# Redesigning a minibinder against TnpV

The target was the TnpV protein from Eubacteriales.

Target sequence: MKIEYVKVGDYYIPALTVPNKKYNIGKYGRLHREFLKKYCPSIYTTKLMDGTLLEYLEEIDAQAKDMVDRLVKDLAVKSGITEELKSTDQMKWVGLMNMFKHTAEEFVISEIVYGLSPSRKNRQKKEVKNGMNRSIS

Starting binder sequence: SDFLLELKNLKNKYLPYMSDEIFQKLADVREVVVDYRITGDLDAKKLRKFARDFLRAVKRNVSNPKVRAEIRQRMLKIVGAILKEANQ

Here is the predicted structure of the unmutated complex.
Amino acid sequence: MKIEYVKVGDYYIPALTVPNKKYNIGKYGRLHREFLKKYCPSIYTTKLMDGTLLEYLEEIDAQAKDMVDRLVKDLAVKSGITEELKSTDQMKWVGLMNMFKHTAEEFVISEIVYGLSPSRKNRQKKEVKNGMNRSIS
Amino acid sequence: SDFLLELKNLKNKYLPYMSDEIFQKLADVREVVVDYRITGDLDAKKLRKFARDFLRAVKRNVSNPKVRAEIRQRMLKIVGAILKEANQ
């Protein structure tokens, strides 16, 4: 592996060629970041300064995406919405699924994104009995 | 490539010299790096400005010239690595 250098002022420093850690942070993680900055600035600064912020935001984003998916499926099952409806009245099926998606997103944003939630992994070893429903404080 | 870890290591190595002003300016630098990691785009002008603000805070708050020089060298090394990565 060849090491290349970049000049900064009078210094040459190695350019690392190993792959960077990529963080997959979508809309829920970005919303949570802004929530922390505005309403929880001490918590935000702690995570910023100890280097855990990006990993935390990725975890919140993943939790939010996963919960939205699960809630949409649960709403469809409880409402009796099936693939049969999709084939017999596609526009109604699409409308209902979009409604479930919006309902699920509202809940997830209020419960996960606009809350103070330690990562599930950090909490599971100690007191994970009512996990997600206790993540909003 | 783990620039936030490198910035943390700088803070920890020179912790006895980290006044409130220096911590605040370091947080500004880290914020630029967080933005870069989330968006994929580096604001190089802001990075350079905030790194300079950090070094001015160090000059104002650290009387030992050897320690000032060590902190400056380490910050410039980190900033250079970030700028190099962003140009590739």

All structures and outcomes described here were computed predictions, untested by experiment.

## Design 1

According to the model, Phe23→Tyr/Lys77→Asn likely enhanced binding. On binder helix 2, Tyr23 rested against target Met49 as phenylalanine had, preserving a favorable pairing of aromatic ring and sulfur. On helix 4, Lys77 had grazed target Ile13, whereas Asn77 had no steady partner. These contacts did not explain the gain. Both substitutions were carried forward in the incumbent, the best design so far.

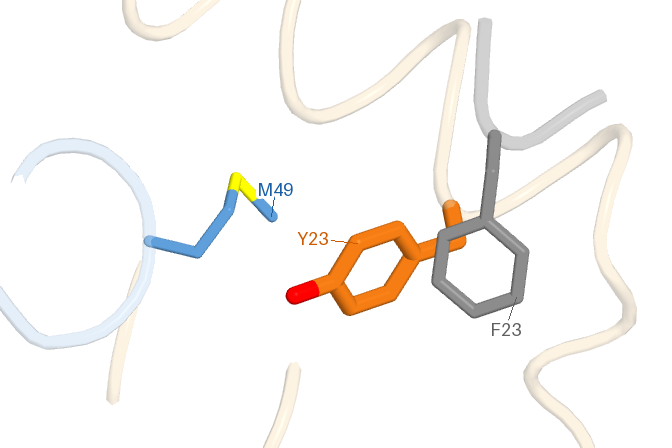
Phe23→Tyr beside target Met49, with the old side chain in gray, the new one in orange and the target in blue. Throughout, dashed lines are the polar contacts of just the one model drawn; the text follows the consensus of the predictions, so the two can differ.

## Design 2

The predicted affinity of Glu6→Ser/Arg52→Leu/Arg72→Val fell below the incumbent's. None of the original residues had steadily touched the target. Leu52, on binder helix 3, found nonpolar partners in target Val8 and Tyr11, and binder Asp2 met target Asn20, while Ser6 and Val72 stayed clear. The added contacts left the decline unexplained, and the incumbent was kept.

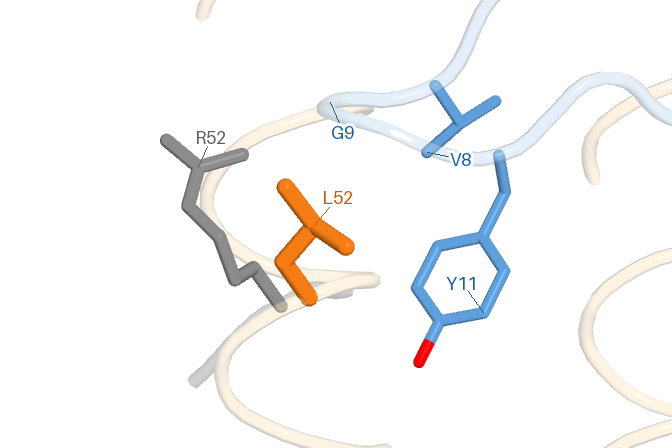
Arg52→Leu with target Val8, Gly9 and Tyr11.

## Design 3

The Asp35→Tyr/Leu76→Phe variant was predicted to be a far weaker binder than the incumbent and was discarded. Asp35, on binder helix 2, had formed a salt bridge with target Arg33, while Leu76 on helix 4 had no steady contact. The variant could not be placed reliably on the target, plausibly because neutral tyrosine could not replace the charge pairing.

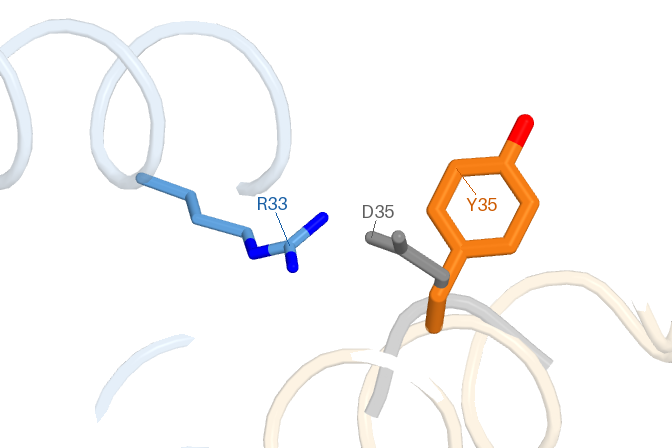
Asp35→Tyr near target Arg33, overlaid on the incumbent's pose.

## Design 4

The model suggested that Ser1→Phe/Lys8→Arg/Arg48→Trp greatly diminished binding. Lys8, on binder helix 1, had lain against target Asp50 and hydrogen-bonded to its backbone. The binder's terminal Ser1 had only brushed target Pro19 and Asn20, and its Arg48 had no steady partner. Arginine's broader tip may have fitted position 8 poorly, but with no dependable complex, the new aromatic residues were also suspect. The incumbent stood.

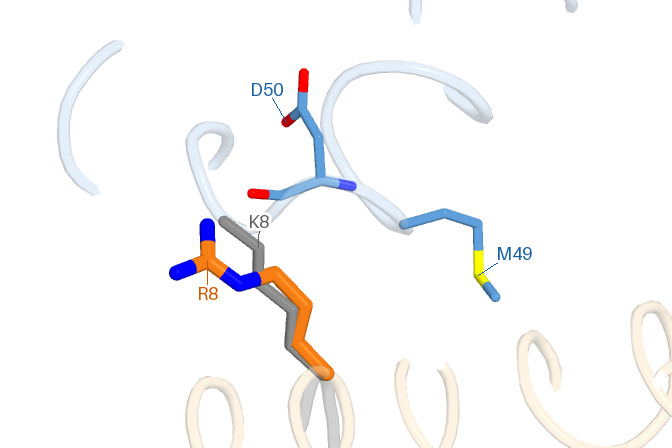
Lys8→Arg near target Met49 and Asp50, overlaid on the incumbent's pose.

## Design 5

For Asp35→Tyr/Asn77→Leu/Ala81→Trp, computed affinity declined steeply from the incumbent's. The acid facing target Arg33 was again removed, this time alongside bulky replacements at two helix 4 positions that had lacked steady contacts. The binding geometry became uncertain. The shared substitution with design 3 pointed toward the loss of binder Asp35, and nothing was retained.

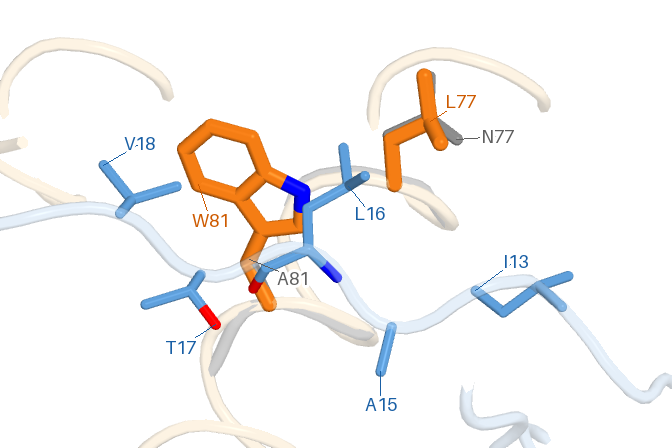
Ala81→Trp/Asn77→Leu near target Ile13, Ala15, Leu16, Thr17 and Val18, overlaid on the incumbent's pose.

## Design 6

The Leu26→Arg/Glu85→Gln variant was modelled as a much weaker binder and was set aside. Leu26, on binder helix 2, had packed against target Met49, whereas the incumbent's Glu85 had no persistent contact. No trustworthy complex emerged. A reasonable inference was that charged arginine suited the nonpolar surroundings of the methionine poorly.

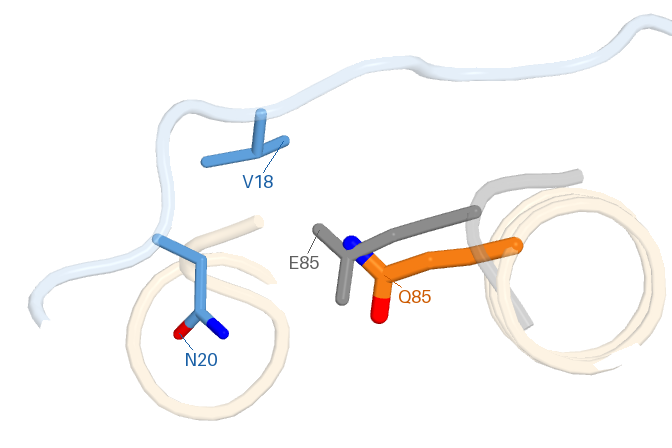
Glu85→Gln with target Val18 and Asn20.

## Design 7

By the model's account, Ala27→Val/Glu31→Gln/Asp35→Trp likely weakened binding severely. Binder Glu31 had formed salt bridges with target Arg33 and Lys37 and a hydrogen bond with target Tyr44, while binder Ala27 had touched target Met49. Replacing Glu31 and Asp35 together removed the helix 2 acids that faced this basic patch, which may explain why no reliable arrangement was found. The incumbent remained.

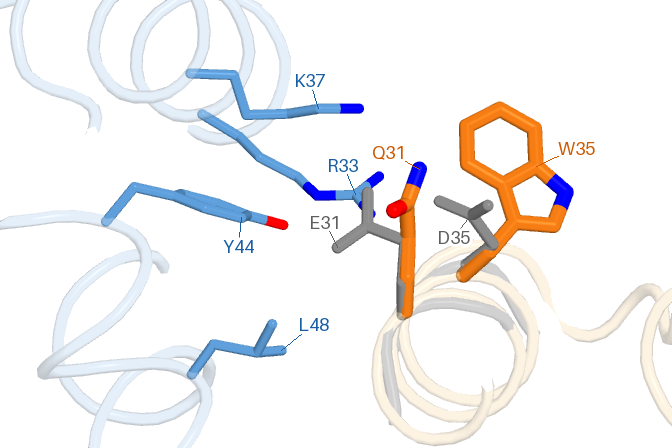
Glu31→Gln/Asp35→Trp near target Arg33, Lys37, Tyr44 and Leu48, overlaid on the incumbent's pose.

## Design 8

The predicted affinity of Ser1→Thr/Leu4→Phe/Glu85→Arg showed no clear departure from the incumbent's. On binder helix 1, Phe4 took over leucine's contact with target Leu54, suggesting room for either hydrophobic shape. Thr1 skimmed target Val18 and Pro19. Arg85 hydrogen-bonded to the backbone of target Pro19 and lay against target Asn20, and binder Arg37 bonded to the backbone of target Lys21. These additions brought no evident net benefit, and the substitutions were not adopted.

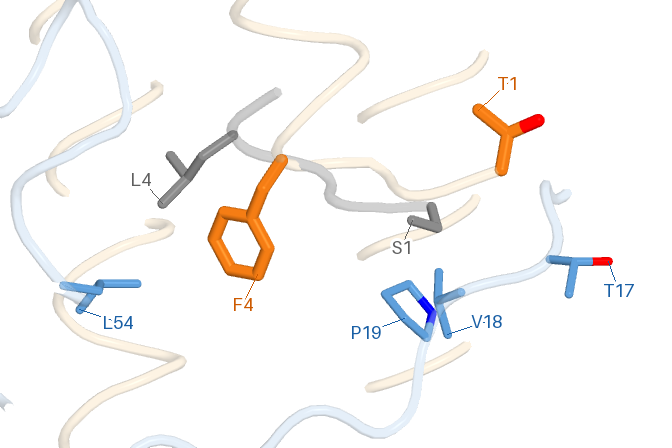
Leu4→Phe/Ser1→Thr with target Thr17, Val18, Pro19 and Leu54.

## Design 9

The Asp35→Trp/Glu85→Ile variant was predicted to bind more weakly than the incumbent. Trp35 leaned on target Arg33 in place of the salt bridge, and Ile85 reached target Val18. The binder shifted, separating its Ala27 from target Met49 and its Ile38 from target Arg33. Aromatic packing appeared a poor exchange for charge complementarity, and the variant was dropped.

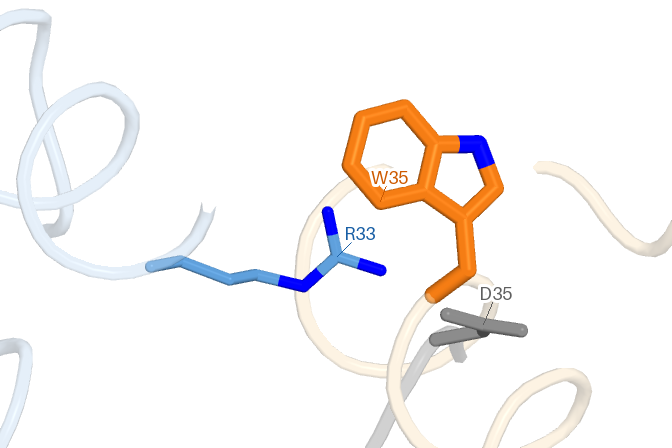
Asp35→Trp with target Arg33.

## Design 10

According to the model, Ile38→Asp/Arg52→Lys likely diminished binding greatly. Ile38, on binder helix 2, had nestled among target Arg30, Arg33 and Leu54, while position 52 had no steady contact. The variant had no dependable placement and was rejected. Although nearby arginines might seem to invite an acid, their aliphatic stems and the leucine probably favored a nonpolar neighbor.

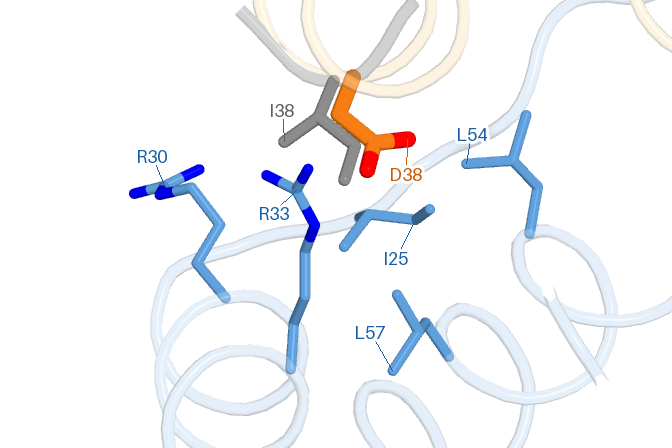
Ile38→Asp near target Ile25, Arg30, Arg33, Leu54 and Leu57, overlaid on the incumbent's pose.

## Design 11

For Ala27→Val/Arg30→Glu, expected affinity dropped far below the incumbent's. Binder Arg30, on helix 2, had hydrogen-bonded to the backbone of target Leu48 and packed against target Leu48 and Met49. The new complex was too uncertain to interpret. A carboxylate may have been unwelcome on this nonpolar patch, or branched Val27 may have crowded the methionine. Neither substitution was kept.

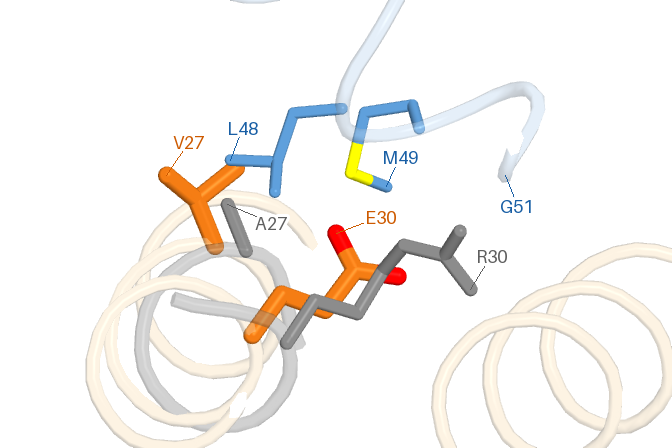
Arg30→Glu/Ala27→Val with target Leu48, Met49 and Gly51.

## Design 12

The Lys11→Arg/Ile38→Val/Arg72→Asn variant was computed to be a far weaker binder, leaving the incumbent in place. Lys11, on binder helix 1, had touched target Met49, while Arg72 had no regular partner. Valine, one carbon smaller than isoleucine, may have underfilled the space between target Arg30, Arg33 and Leu54. Without a credible bound structure, however, the companion substitutions could not be excluded as causes.

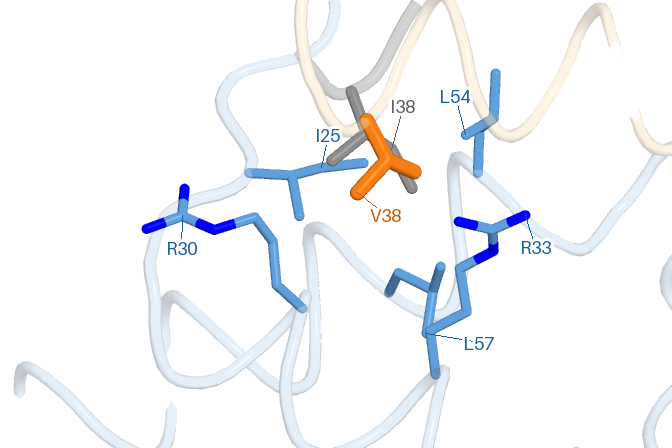
Ile38→Val with target Ile25, Arg30, Arg33, Leu54 and Leu57.

## Design 13

The model indicated that Arg30→Trp/Arg72→Phe likely diminished binding. Binder Trp30 preserved both the hydrogen bond to the backbone of target Leu48 and the packing against target Leu48 and Met49. Phe72, on helix 4, stayed out of the interface. The unchanged contacts offered no explanation, and the pair was discarded.

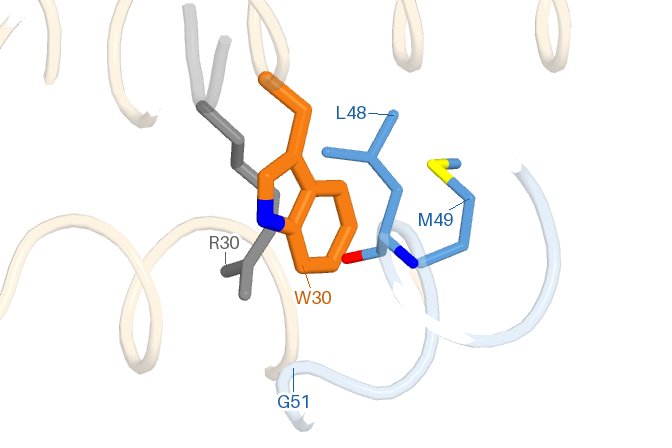
Arg30→Trp with target Leu48, Met49 and Gly51.

## Design 14

The modelled affinity of Ser1→Met/Asp35→Trp/Arg72→Trp declined sharply from the incumbent's. Of the binder residues replaced, only Asp35 had made a firm contact, its salt bridge to target Arg33. The variant could not be positioned with confidence and was not retained, in keeping with the earlier designs that lacked this acid.

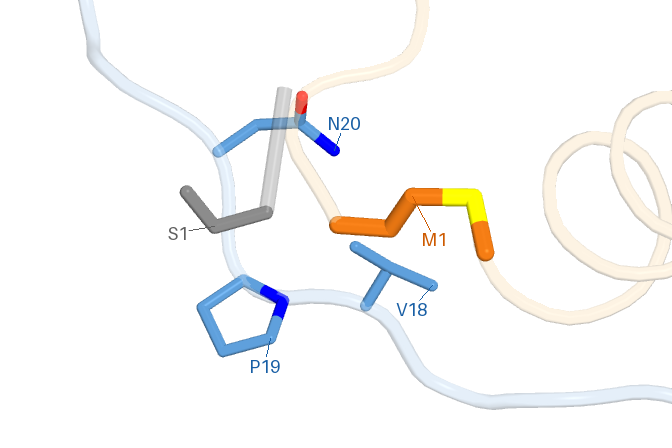
Ser1→Met near target Val18, Pro19 and Asn20, overlaid on the incumbent's pose.

## Design 15

The Arg30→Thr/Arg37→Lys variant was predicted to be a stronger binder and became the incumbent. Binder Thr30 still touched target Leu48 but gave up the backbone hydrogen bond and the contact with target Met49. Farther along helix 2, binder Lys37 lay against target Leu54 as arginine had. The binder shifted, perhaps because a smaller residue at position 30 let the helix settle more comfortably, though neither substitution was tested alone.

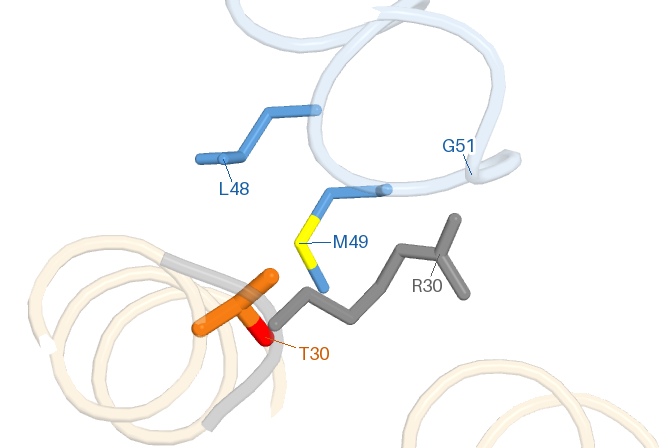
Arg30→Thr with target Leu48, Met49 and Gly51.

## Design 16

By the model's account, Ala27→Met/Thr30→Trp/Val34→Met likely caused a large loss of binding. These positions lined one face of binder helix 2, where Ala27 had met target Met49, Thr30 target Leu48, and Val34 target Leu48 and Leu53. Enlarging all three probably overfilled a close-fitting surface, although no reliable complex was available to show this. The incumbent was unchanged.

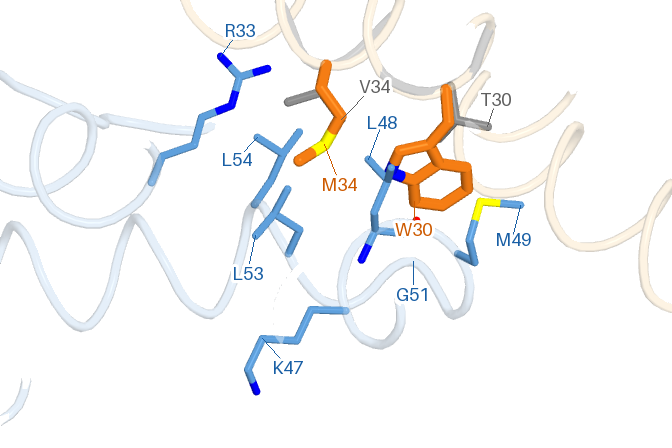
Val34→Met/Thr30→Trp near target Arg33, Leu48, Met49, Leu53 and Leu54, overlaid on the incumbent's pose.

## Design 17

For Tyr17→His/Asp53→Asn, predicted affinity was about level with the incumbent's. Neither position, on binder helices 1 and 3 respectively, engaged the target steadily before or after substitution. That was consistent with the neutral result, and the pair was not carried forward.

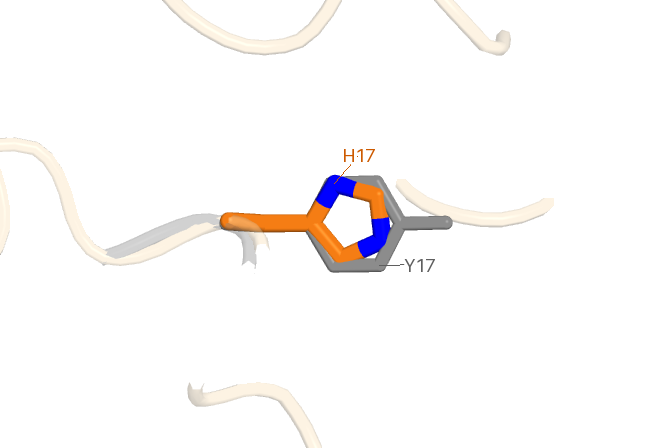
Tyr17→His, with the earlier binder overlaid on the new pose and no target residue near enough to draw.

## Design 18

The Lys25→Arg/Thr30→Ala/Asn77→Ala variant was modelled as a stronger binder and replaced the incumbent. Ala30 kept the contact with target Leu48, Ala77 lightly brushed target Ile13, Pro14 and Leu16, and position 25 on helix 2 remained unengaged.

The binder shifted again. Its Phe3 reached target Val18, its Leu4 reached target Gly51, and its Val34 exchanged target Leu48 for target Arg33, while its Lys8 lost the hydrogen bond to target Asp50. Small, helix-favoring alanines may have eased this reseating, but no single substitution could be credited.

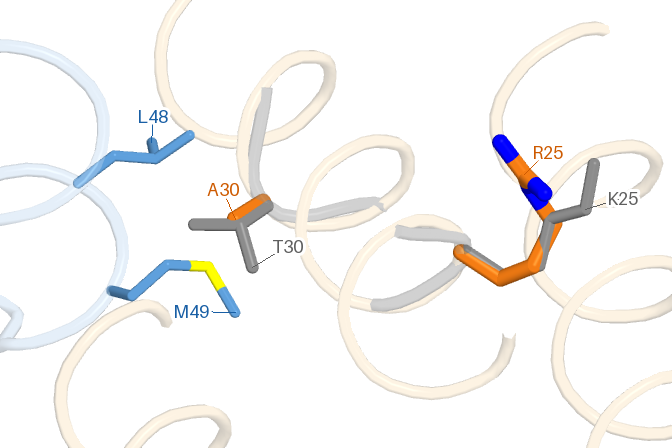
Thr30→Ala/Lys25→Arg with target Leu48 and Met49, the earlier binder overlaid on the new pose.

## Design 19

According to the model, Ala30→Leu/Glu31→Met likely diminished binding greatly. Leu30 touched target Leu48 and Met49, and Met31 touched target Tyr44 and Leu48. However, Glu31's salt bridges to target Arg33 and Lys37 disappeared, along with its hydrogen bond to the tyrosine.

Binder Leu4, Lys8 and Val34 reverted toward their earlier contacts, and binder Glu85 gained a hydrogen bond to target Asn20. The new interactions apparently could not offset the lost charge pairing, the added bulk at position 30, or both. The incumbent was kept.

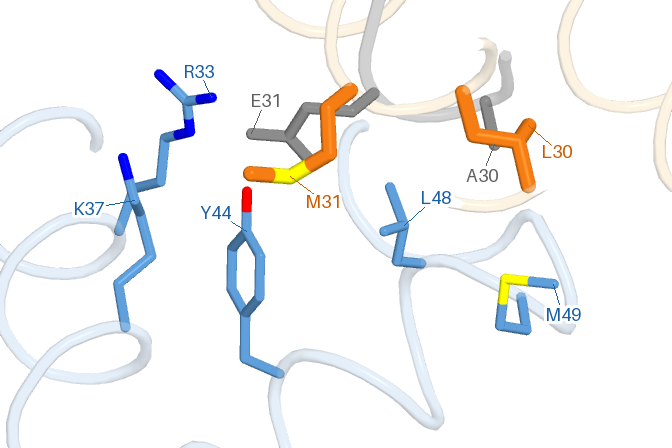
Glu31→Met/Ala30→Leu with target Arg33, Lys37, Tyr44, Leu48 and Met49.

## The final binder

Design 18 was the best overall, with predicted binding far better than that of the starting binder. It combined designs 1, 15 and 18, for a net change of Phe23→Tyr/Lys25→Arg/Arg30→Ala/Arg37→Lys/Lys77→Ala.

Final sequence: SDFLLELKNLKNKYLPYMSDEIYQRLADVAEVVVDYKITGDLDAKKLRKFARDFLRAVKRNVSNPKVRAEIRQRMLAIVGAILKEANQ

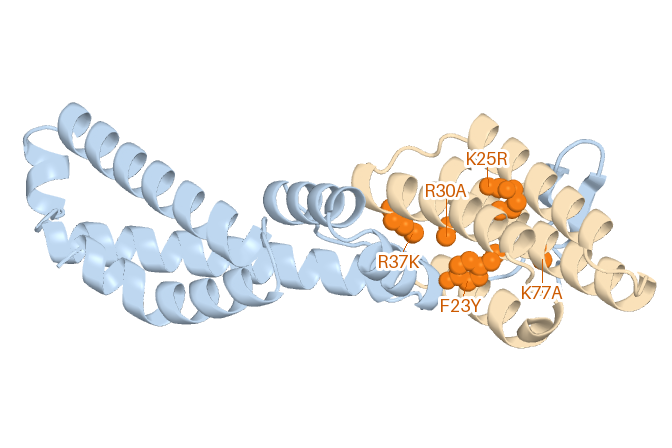
The final complex, with the target in pale blue, the binder in pale orange and side chains that differ from the start as orange spheres.

## What the predictions favored

Binder helix 2 carried the center of the interface. The predictions favored acids at positions 31 and 35, with Glu31 facing target Arg33, Lys37 and Tyr44, and Asp35 facing target Arg33. Nonpolar packing surrounded them: binder Tyr23, Leu26 and Ala27 met target Met49, binder Val34 met target Leu53 and Leu54, and binder Ile38 lay among target Arg30, Arg33 and Leu54. Binder position 30 fared best with a small side chain, alanine or threonine, against target Leu48.

Helices 1 and 4 supplied the flanking contacts. In the final model, binder Leu4, Lys8 and Lys11 lay against target Leu54, Asp50 and Met49 respectively, and binder Lys84 formed a salt bridge with target Glu4.

Because substitutions always came in groups, these preferences remained inferences. Within that limit, the predictions argued against neutralizing binder positions 31 or 35, placing charge at 26 or 38, shortening Ile38, or adding bulk across 27, 30 and 34. They favored a compact, nonpolar helix face with its acids intact over one that simply made more contacts.